Client: The target is a bacterial dinitrogenase iron-molybdenum cofactor biosynthesis protein.

Target sequence: MIAIPLSKEDSTVISDLYGNAPYFALLDLSSGYFNVKENIGCGNGLETAKCVEELGAKSTIFYHMGEGVFNHLNENKVKVYSAAKTYLTIEDIYRNILNKSCKVVTKENCESLLDSGTTSCSCECDKN

Starting minibinder: SFEAEMKAIYALGDSGAISDEETLRRMKAVLEKYKGPKEPFDRIVYQVAAIKARPVIRKIRAAQ

In silico complex, binder last:
């Protein structure tokens, strides 16, 4: 199941923001069904990461993400995909994941894929 | 294809070129033509289209 950040409950396009995304679509890649859940951690990147984990997501995708958020997700075995571009729809994301067009973020490549958050888990930025 | 037809329908409904009720009618016709969304991708496409039509679905259910 992949958690996709949304700016509105009825949005079908990935949010540019992760930690300030008020909703997540939880898509089951094997069935194609998804539902939308509220981000109870909205406004705080680490609380957002905890929310995603508590919703049962085994993977997630971002356009902007801070290093601290990634570290928390990674340590809790949530696979993190980098969206290649903005305005991706839920069906675009599905297609890109299945054809492996999205990069998986790892400790080895995260510096080039994440926002410049070179310090610890301080996540007060709107981008996360 | 299922994707192409569904996307064309909800684009018309979203722009206001057809009513939400007409949007739902056409989506149902495409479901019948293809015998439902059989693949995970087509289920996503259908759910996205249904979200666009949600206000009409809610009104219809409340009137019953």
């Amino acid at each position: 199941m992949i958690a996709i950040p949304l700016s509105k409950e009825d949005s079908t396009v990935i949010s540019d923001l992760y930690g300030n995304a008020p909703y997540f679509a939880l898509l089951d890649l094997s069935s194609g069904y998804f539902n939308v859940k509220e981000n109870i951690g909205c406004g705080n990147g680490l609380e957002t990461a905890k929310c995603v984990e508590e919703l049962g997501a085994k993977s997630t995708i971002f356009y902007h993400m801070g290093e601290g958020v990634f570290n928390h997700l990674n340590e809790n075995k949530v696979k993190v995909y980098s969206a290649a571009k903005t305005y991706l729809t839920i069906e675009d994301i599905y297609r890109n994941i299945l054809n492996k067009s999205c990069k998986v973020v790892t400790k080895e490549n995260c510096e080039s894929l994440l926002d410049s958050g070179t310090t610890s888990c301080s996540c007060e930025c709107d981008k996360n | 294809s299922f994707e192409a037809e569904m996307k064309a329908i909800y684009a018309l409904g979203d722009s206001g070129a057809i009513s939400d009720e007409e949007t739902l009618r056409r989506m149902k016709a495409v479901l019948e033509k293809y015998k439902g969304p059989k693949e995970p991708f087509d289920r996503i496409v259908y759910q996205v289209a249904a979200i666009k039509a949600r206000p009409v679905i809610r009104k219809i259910r409340a009137a019953q």

Consultant: Every structure and binding effect here is a prediction from modelled interfaces, not a measurement.

Client: Does Q47I+V48K+I51H make the binder less effective at binding the target?

Consultant: Yes, far less effective, by prediction. In the binder's third helix, Q47 hydrogen-bonds to the backbone of target G32 and F34, while V48 and I51 rest against target T12 and F34. The variant has no reliable pose, and no single substitution can be blamed. The starting design remains the running best.

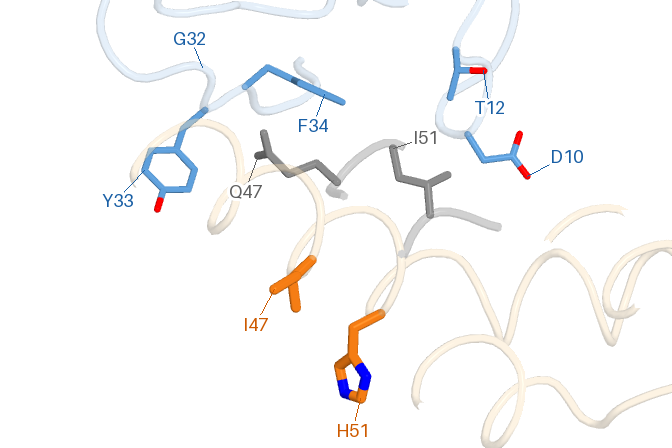
I51H and Q47I on the earlier pose near target D10, T12 and G32 to F34, with old side chains gray, new ones orange and target residues blue. Here and below, any dashes link polar atoms that lie close in one sampled model; the text follows the consensus of the predictions, so the two can differ.

Client: Could P40I+R43P+R54W boost the binder's affinity?

Consultant: No, predicted binding falls sharply. Binder P40 sits against target S30, S31 and Y94, R43 bonds to the target's S31 backbone, and R54 grazes target D10. The variant cannot be placed with confidence. Proline within a helix may distort it, but this round doesn't isolate that effect.

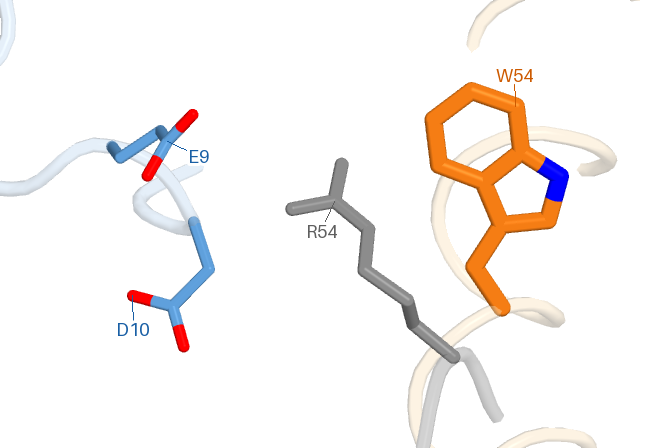
R54W laid onto the earlier pose, beside target E9 and D10.

Client: Judge the K7R variant: does binding drop?

Consultant: No, it is predicted to hold steady. K7, in the binder's first helix, lies near the similarly charged target R95. Arginine adds a salt bridge to target E91 but keeps that unfavorable neighbor, which may offset the gain. K7 stays.

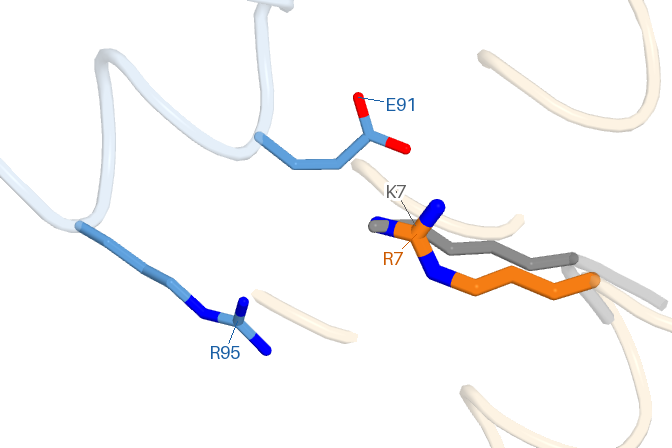
K7R with target E91 and R95.

Client: Does V48Y make the binder less effective?

Consultant: Yes, modelled binding is much weaker. Binder V48 fits among target T12, F34 and E91, and with tyrosine no dependable pose emerges. The ring is probably too large for that space.

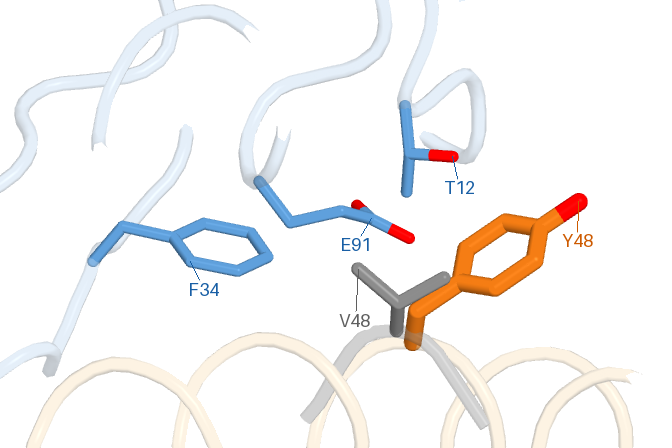
V48Y with target T12, F34 and E91.

Client: Could R61E strengthen binding?

Consultant: No, binding is expected to stay level. Near the end of the binder's third helix, neither residue keeps hold of the target, which may be why reversing the charge matters little. R61 stays.

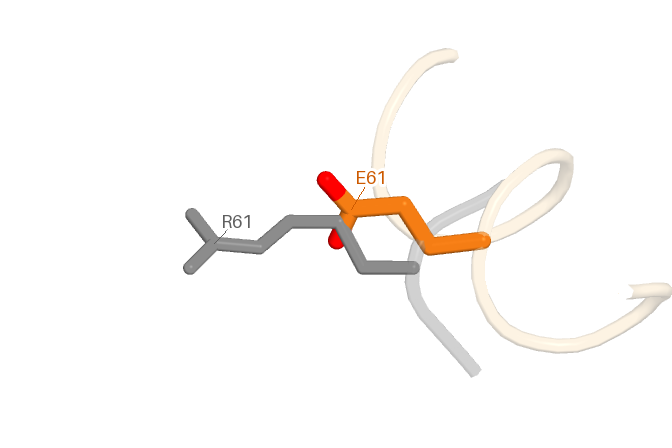
R61E, with the old binder laid onto the new pose and no target residue close enough to draw.

Client: Does binding drop with V48S?

Consultant: No, it holds steady in the prediction. Serine keeps the contact with target T12, loses F34 and hydrogen-bonds to E91, while binder R58 gains a salt bridge to target D10. The polar contacts may compensate for lost packing. The running best keeps valine.

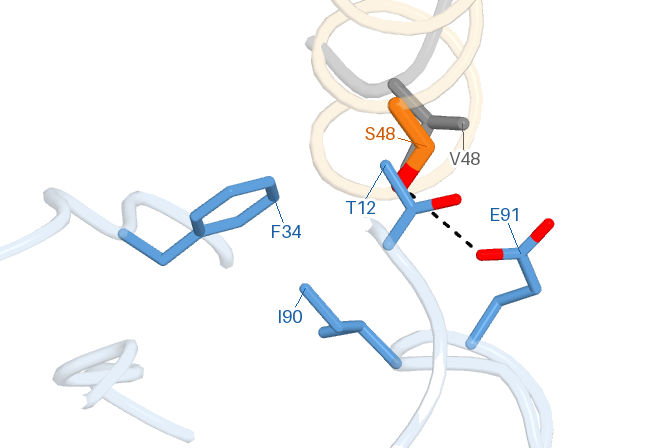
V48S with target T12, F34, I90 and E91.

Client: Does K7A+R43F+Q47I render the binder less effective?

Consultant: Yes, by a wide predicted margin, and no trustworthy pose remains. Alanine removes the charge near target R95, but phenylalanine and isoleucine cannot form the side-chain hydrogen bonds that binder R43 and Q47 offer the target backbone. That loss is a plausible cause.

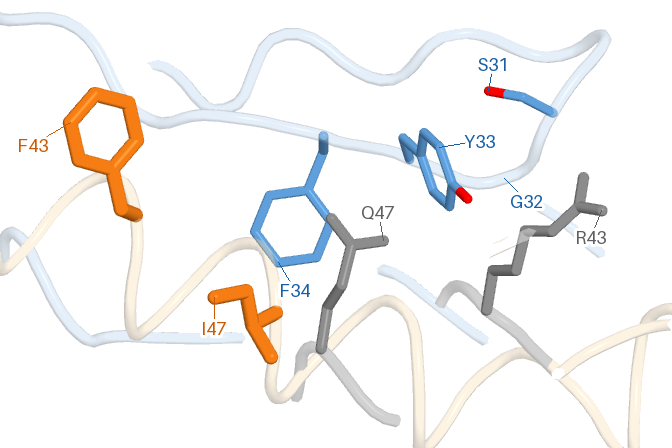
Q47I and R43F with target S31, G32, Y33 and F34.

Client: Could R43H boost affinity?

Consultant: No, computed affinity stays level. Histidine still lies against target G32 and Y33, trading arginine's hydrogen bond to the S31 backbone for one to Y33. The original bond seems dispensable, though R43 is retained.

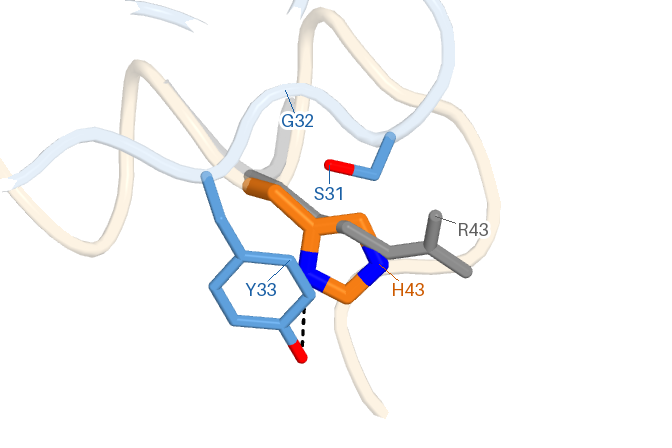
R43H with target S31, G32 and Y33.

Client: Judge Q47V on its own: does binding drop?

Consultant: Yes, predicted binding drops steeply, and the pose becomes uncertain. Glutamine's amide reaches the backbone of target G32 and F34, along a strand, while its side chain touches Y33 and F34. Short, nonpolar valine cannot supply those bonds, suggesting that binder Q47 is an anchor.

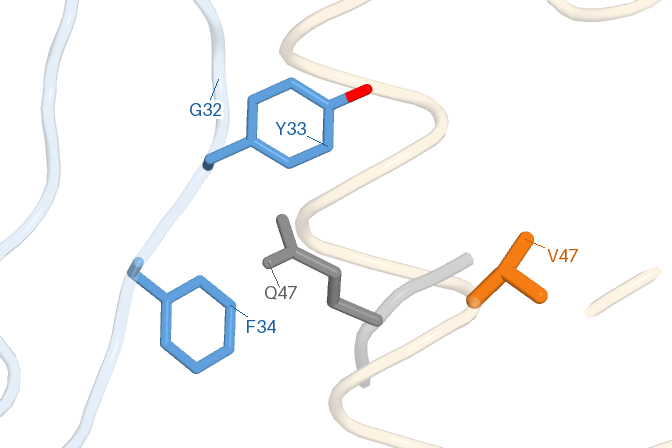
Q47V laid onto the earlier pose, with target G32, Y33 and F34.

Client: Does E3D+I44V+Q47E make binding less effective?

Consultant: Yes, it is predicted to be weaker, with no convincing pose. Binder E3 forms a salt bridge with target R95, and I44 nestles among target L27, G32, I90, E91 and Y94. Both side chains get shorter, while Q47E swaps a hydrogen-bond donor for a negative charge. Any of these could contribute.

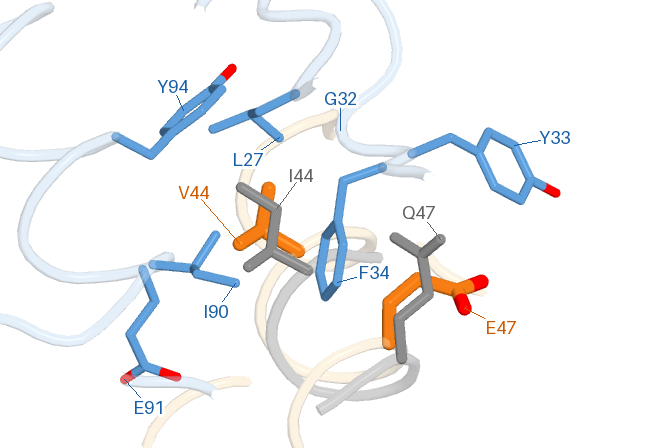
I44V and Q47E with target L27, G32 to F34, I90, E91 and Y94.

Client: Could D14E+A50E+P55K boost binding?

Consultant: Yes, predicted binding improves, and this becomes the running best. None of the three original residues steadily touches the target, nor do E14 and E50. K55, however, meets target D10 and bonds to its backbone, and binder R58 gains a salt bridge to D10. Removing proline may also regularize the third helix, but the credit belongs to the three substitutions together.

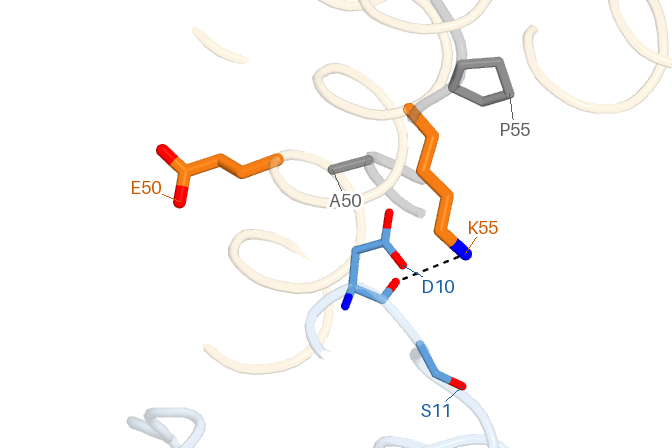
P55K and A50E near target D10 and S11, with the old binder laid onto the new pose.

Client: Judge K28E on that design: does binding drop?

Consultant: Yes, it drops in the prediction, so K28 stays. Neither lysine nor glutamate at this spot in the binder's second helix makes a lasting target contact, so the contacts don't explain the loss.

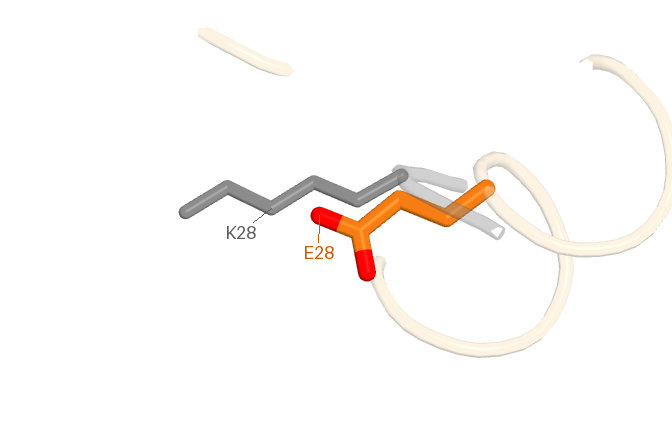
K28E, with no target residue near enough to show.

Client: Does I51T+A53K+K55P leave the binder less effective?

Consultant: Yes, far less so in the model, which finds no reliable pose. Threonine puts a smaller, polar group where binder I51 meets target D10, T12 and F34. Proline replaces the lysine that bonds to D10, and A53K adds charge at a position without steady contact. Lost packing and a disturbed helix are both plausible.

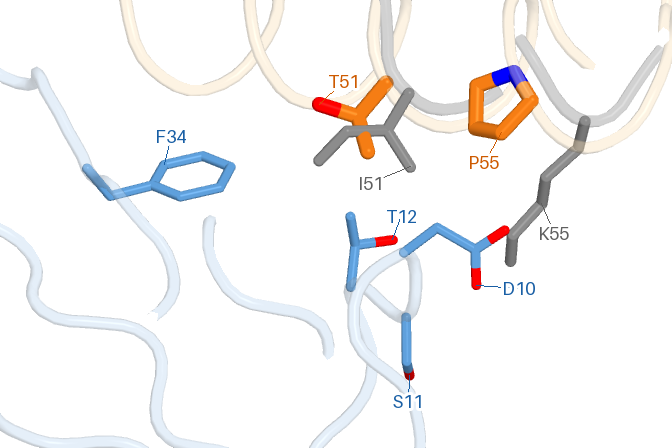
I51T and K55P with target D10, S11, T12 and F34.

Client: Could R58Y raise affinity?

Consultant: No, it is expected to reduce binding. Binder R58 leans on target D10 and forms a salt bridge with it, whereas tyrosine makes no stable contact. The charge pairing appears useful, and R58 stays.

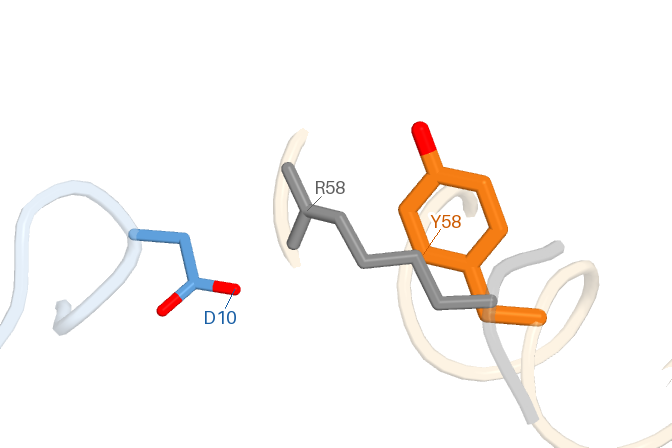
R58Y with target D10.

Client: Judge the F2L variant: does binding drop?

Consultant: No, predicted binding climbs substantially, making this the running best. Neither residue, near the start of the binder's first helix, steadily contacts the target. Elsewhere, binder R43 gains a hydrogen bond to target Y33, K55 loses its bond to the target's D10 backbone, and K7 comes near target R95. These mixed shifts don't explain so large a gain.

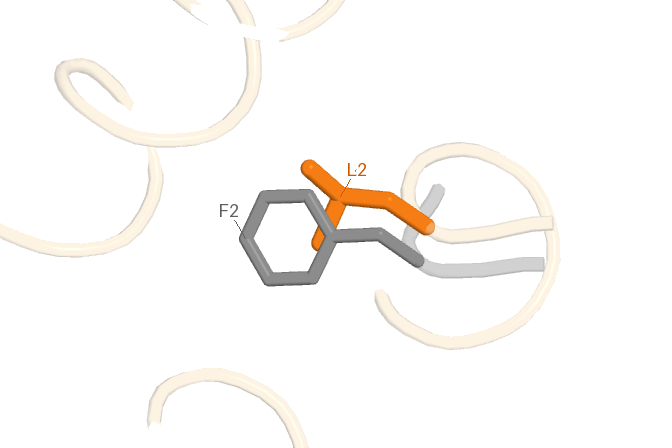
F2L, with no target residue within drawing range.

Client: Does I9V+R25K+I44V make that binder less effective?

Consultant: Yes, computed binding weakens. Binder positions 9 and 25 have no steady target contact before or after. V44 gains a backbone-to-backbone hydrogen bond with target G32 but no longer reaches L27, and binder P40 loses target Y94. A less well filled hydrophobic patch may be responsible, though I44V isn't tested alone.

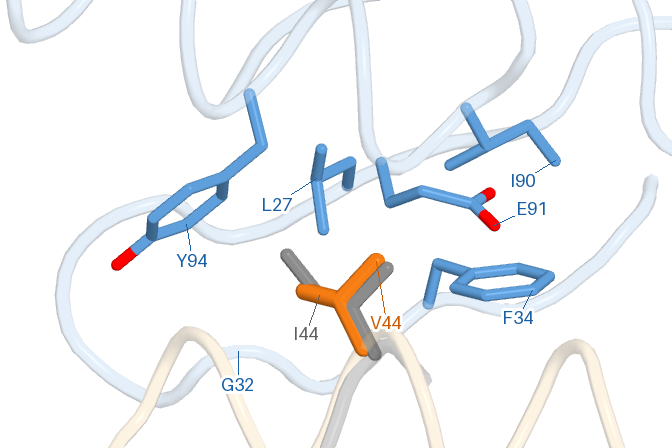
I44V with target L27, G32, F34, I90, E91 and Y94.

Client: Could E50L improve binding?

Consultant: No, modelled binding stays level. Neither glutamate nor leucine engages the target consistently, so the added hydrophobic surface apparently finds no partner. E50 stays.

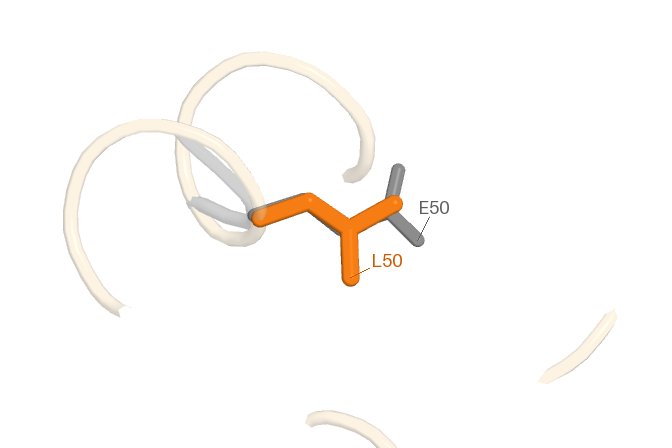
E50L, with no target residue close enough to appear.

Client: Does binding drop with R43V?

Consultant: No, it is predicted to hold steady. Valine touches only target G32, giving up arginine's contacts with S31 and Y33, and binder Q47 loses its bond to the G32 backbone. As with histidine, the position seems tolerant. The running best keeps R43.

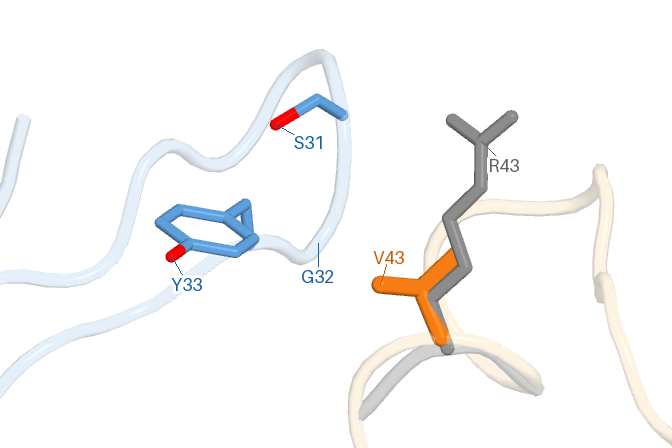
R43V with target S31, G32 and Y33.

Client: Does R43S+Q47F+K52S render the binder less effective?

Consultant: Yes, predicted binding is far weaker, with no settled pose. Binder K52 only brushes target T12, and position 43 has tolerated smaller residues. Suspicion therefore falls on Q47F, whose ring cannot replace glutamine's bonds to the target strand, although this round doesn't separate the three.

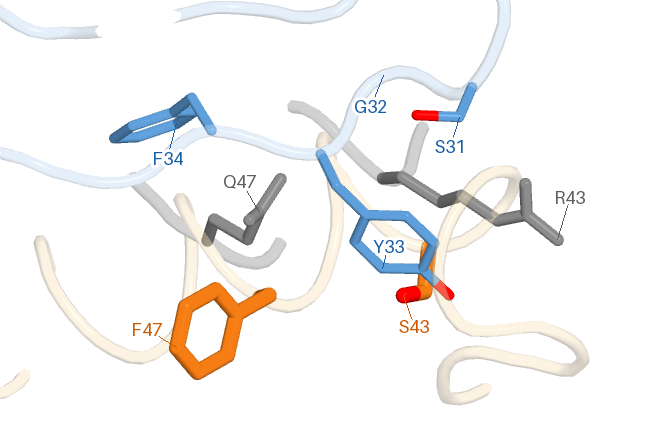
Q47F and R43S laid onto the earlier pose, with target S31, G32, Y33 and F34.

Client: Which design is best overall?

Consultant: The one carrying F2L+D14E+A50E+P55K. It is predicted to bind far better than the start, with a confidently modelled interface.

Its sequence: SLEAEMKAIYALGESGAISDEETLRRMKAVLEKYKGPKEPFDRIVYQVAEIKARKVIRKIRAAQ

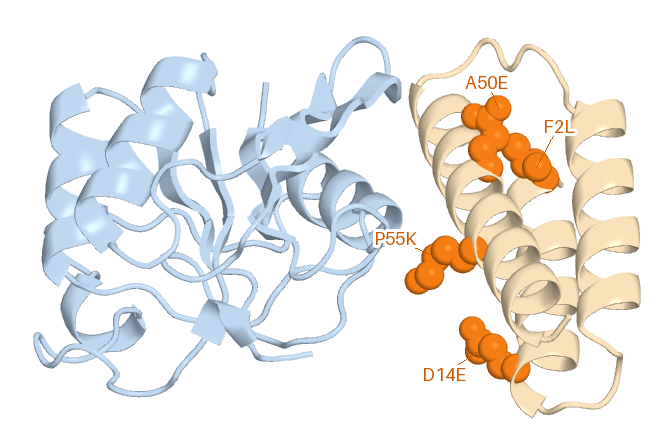
The final complex, with the target pale blue, the binder pale orange and the side chains changed by F2L+D14E+A50E+P55K as orange spheres.

Client: What does this target want from a binder?

Consultant: The predictions favor a helix laid against the target's G32 to F34 strand, with glutamine at binder position 47 bonding to that backbone. Every variant replacing it fares worse, though only Q47V does so in isolation.

Around it, the favored design uses hydrophobic packing: binder P40 and F41 against target Y94, I44 reaching target L27 and I90, and V48 and I51 against target T12 and F34. Position 48 accepts small valine or serine. Evidence for P40, I44 and I51 comes from combined substitutions, and F41 is never varied.

At the edges, the favored design pairs charges, with binder E3 at target R95 and binder K55 and R58 at target D10, of which only R58 is tested alone. Binder position 43 accepts arginine, histidine or valine. Away from the interface, the predictions prefer leucine to phenylalanine at binder position 2 and lysine to glutamate at 28, for reasons the contacts don't reveal.

They argue against losing Q47, putting a bulky ring at 48, giving up the R58 salt bridge and, more tentatively, placing proline at 43 or 55 within the binding helix.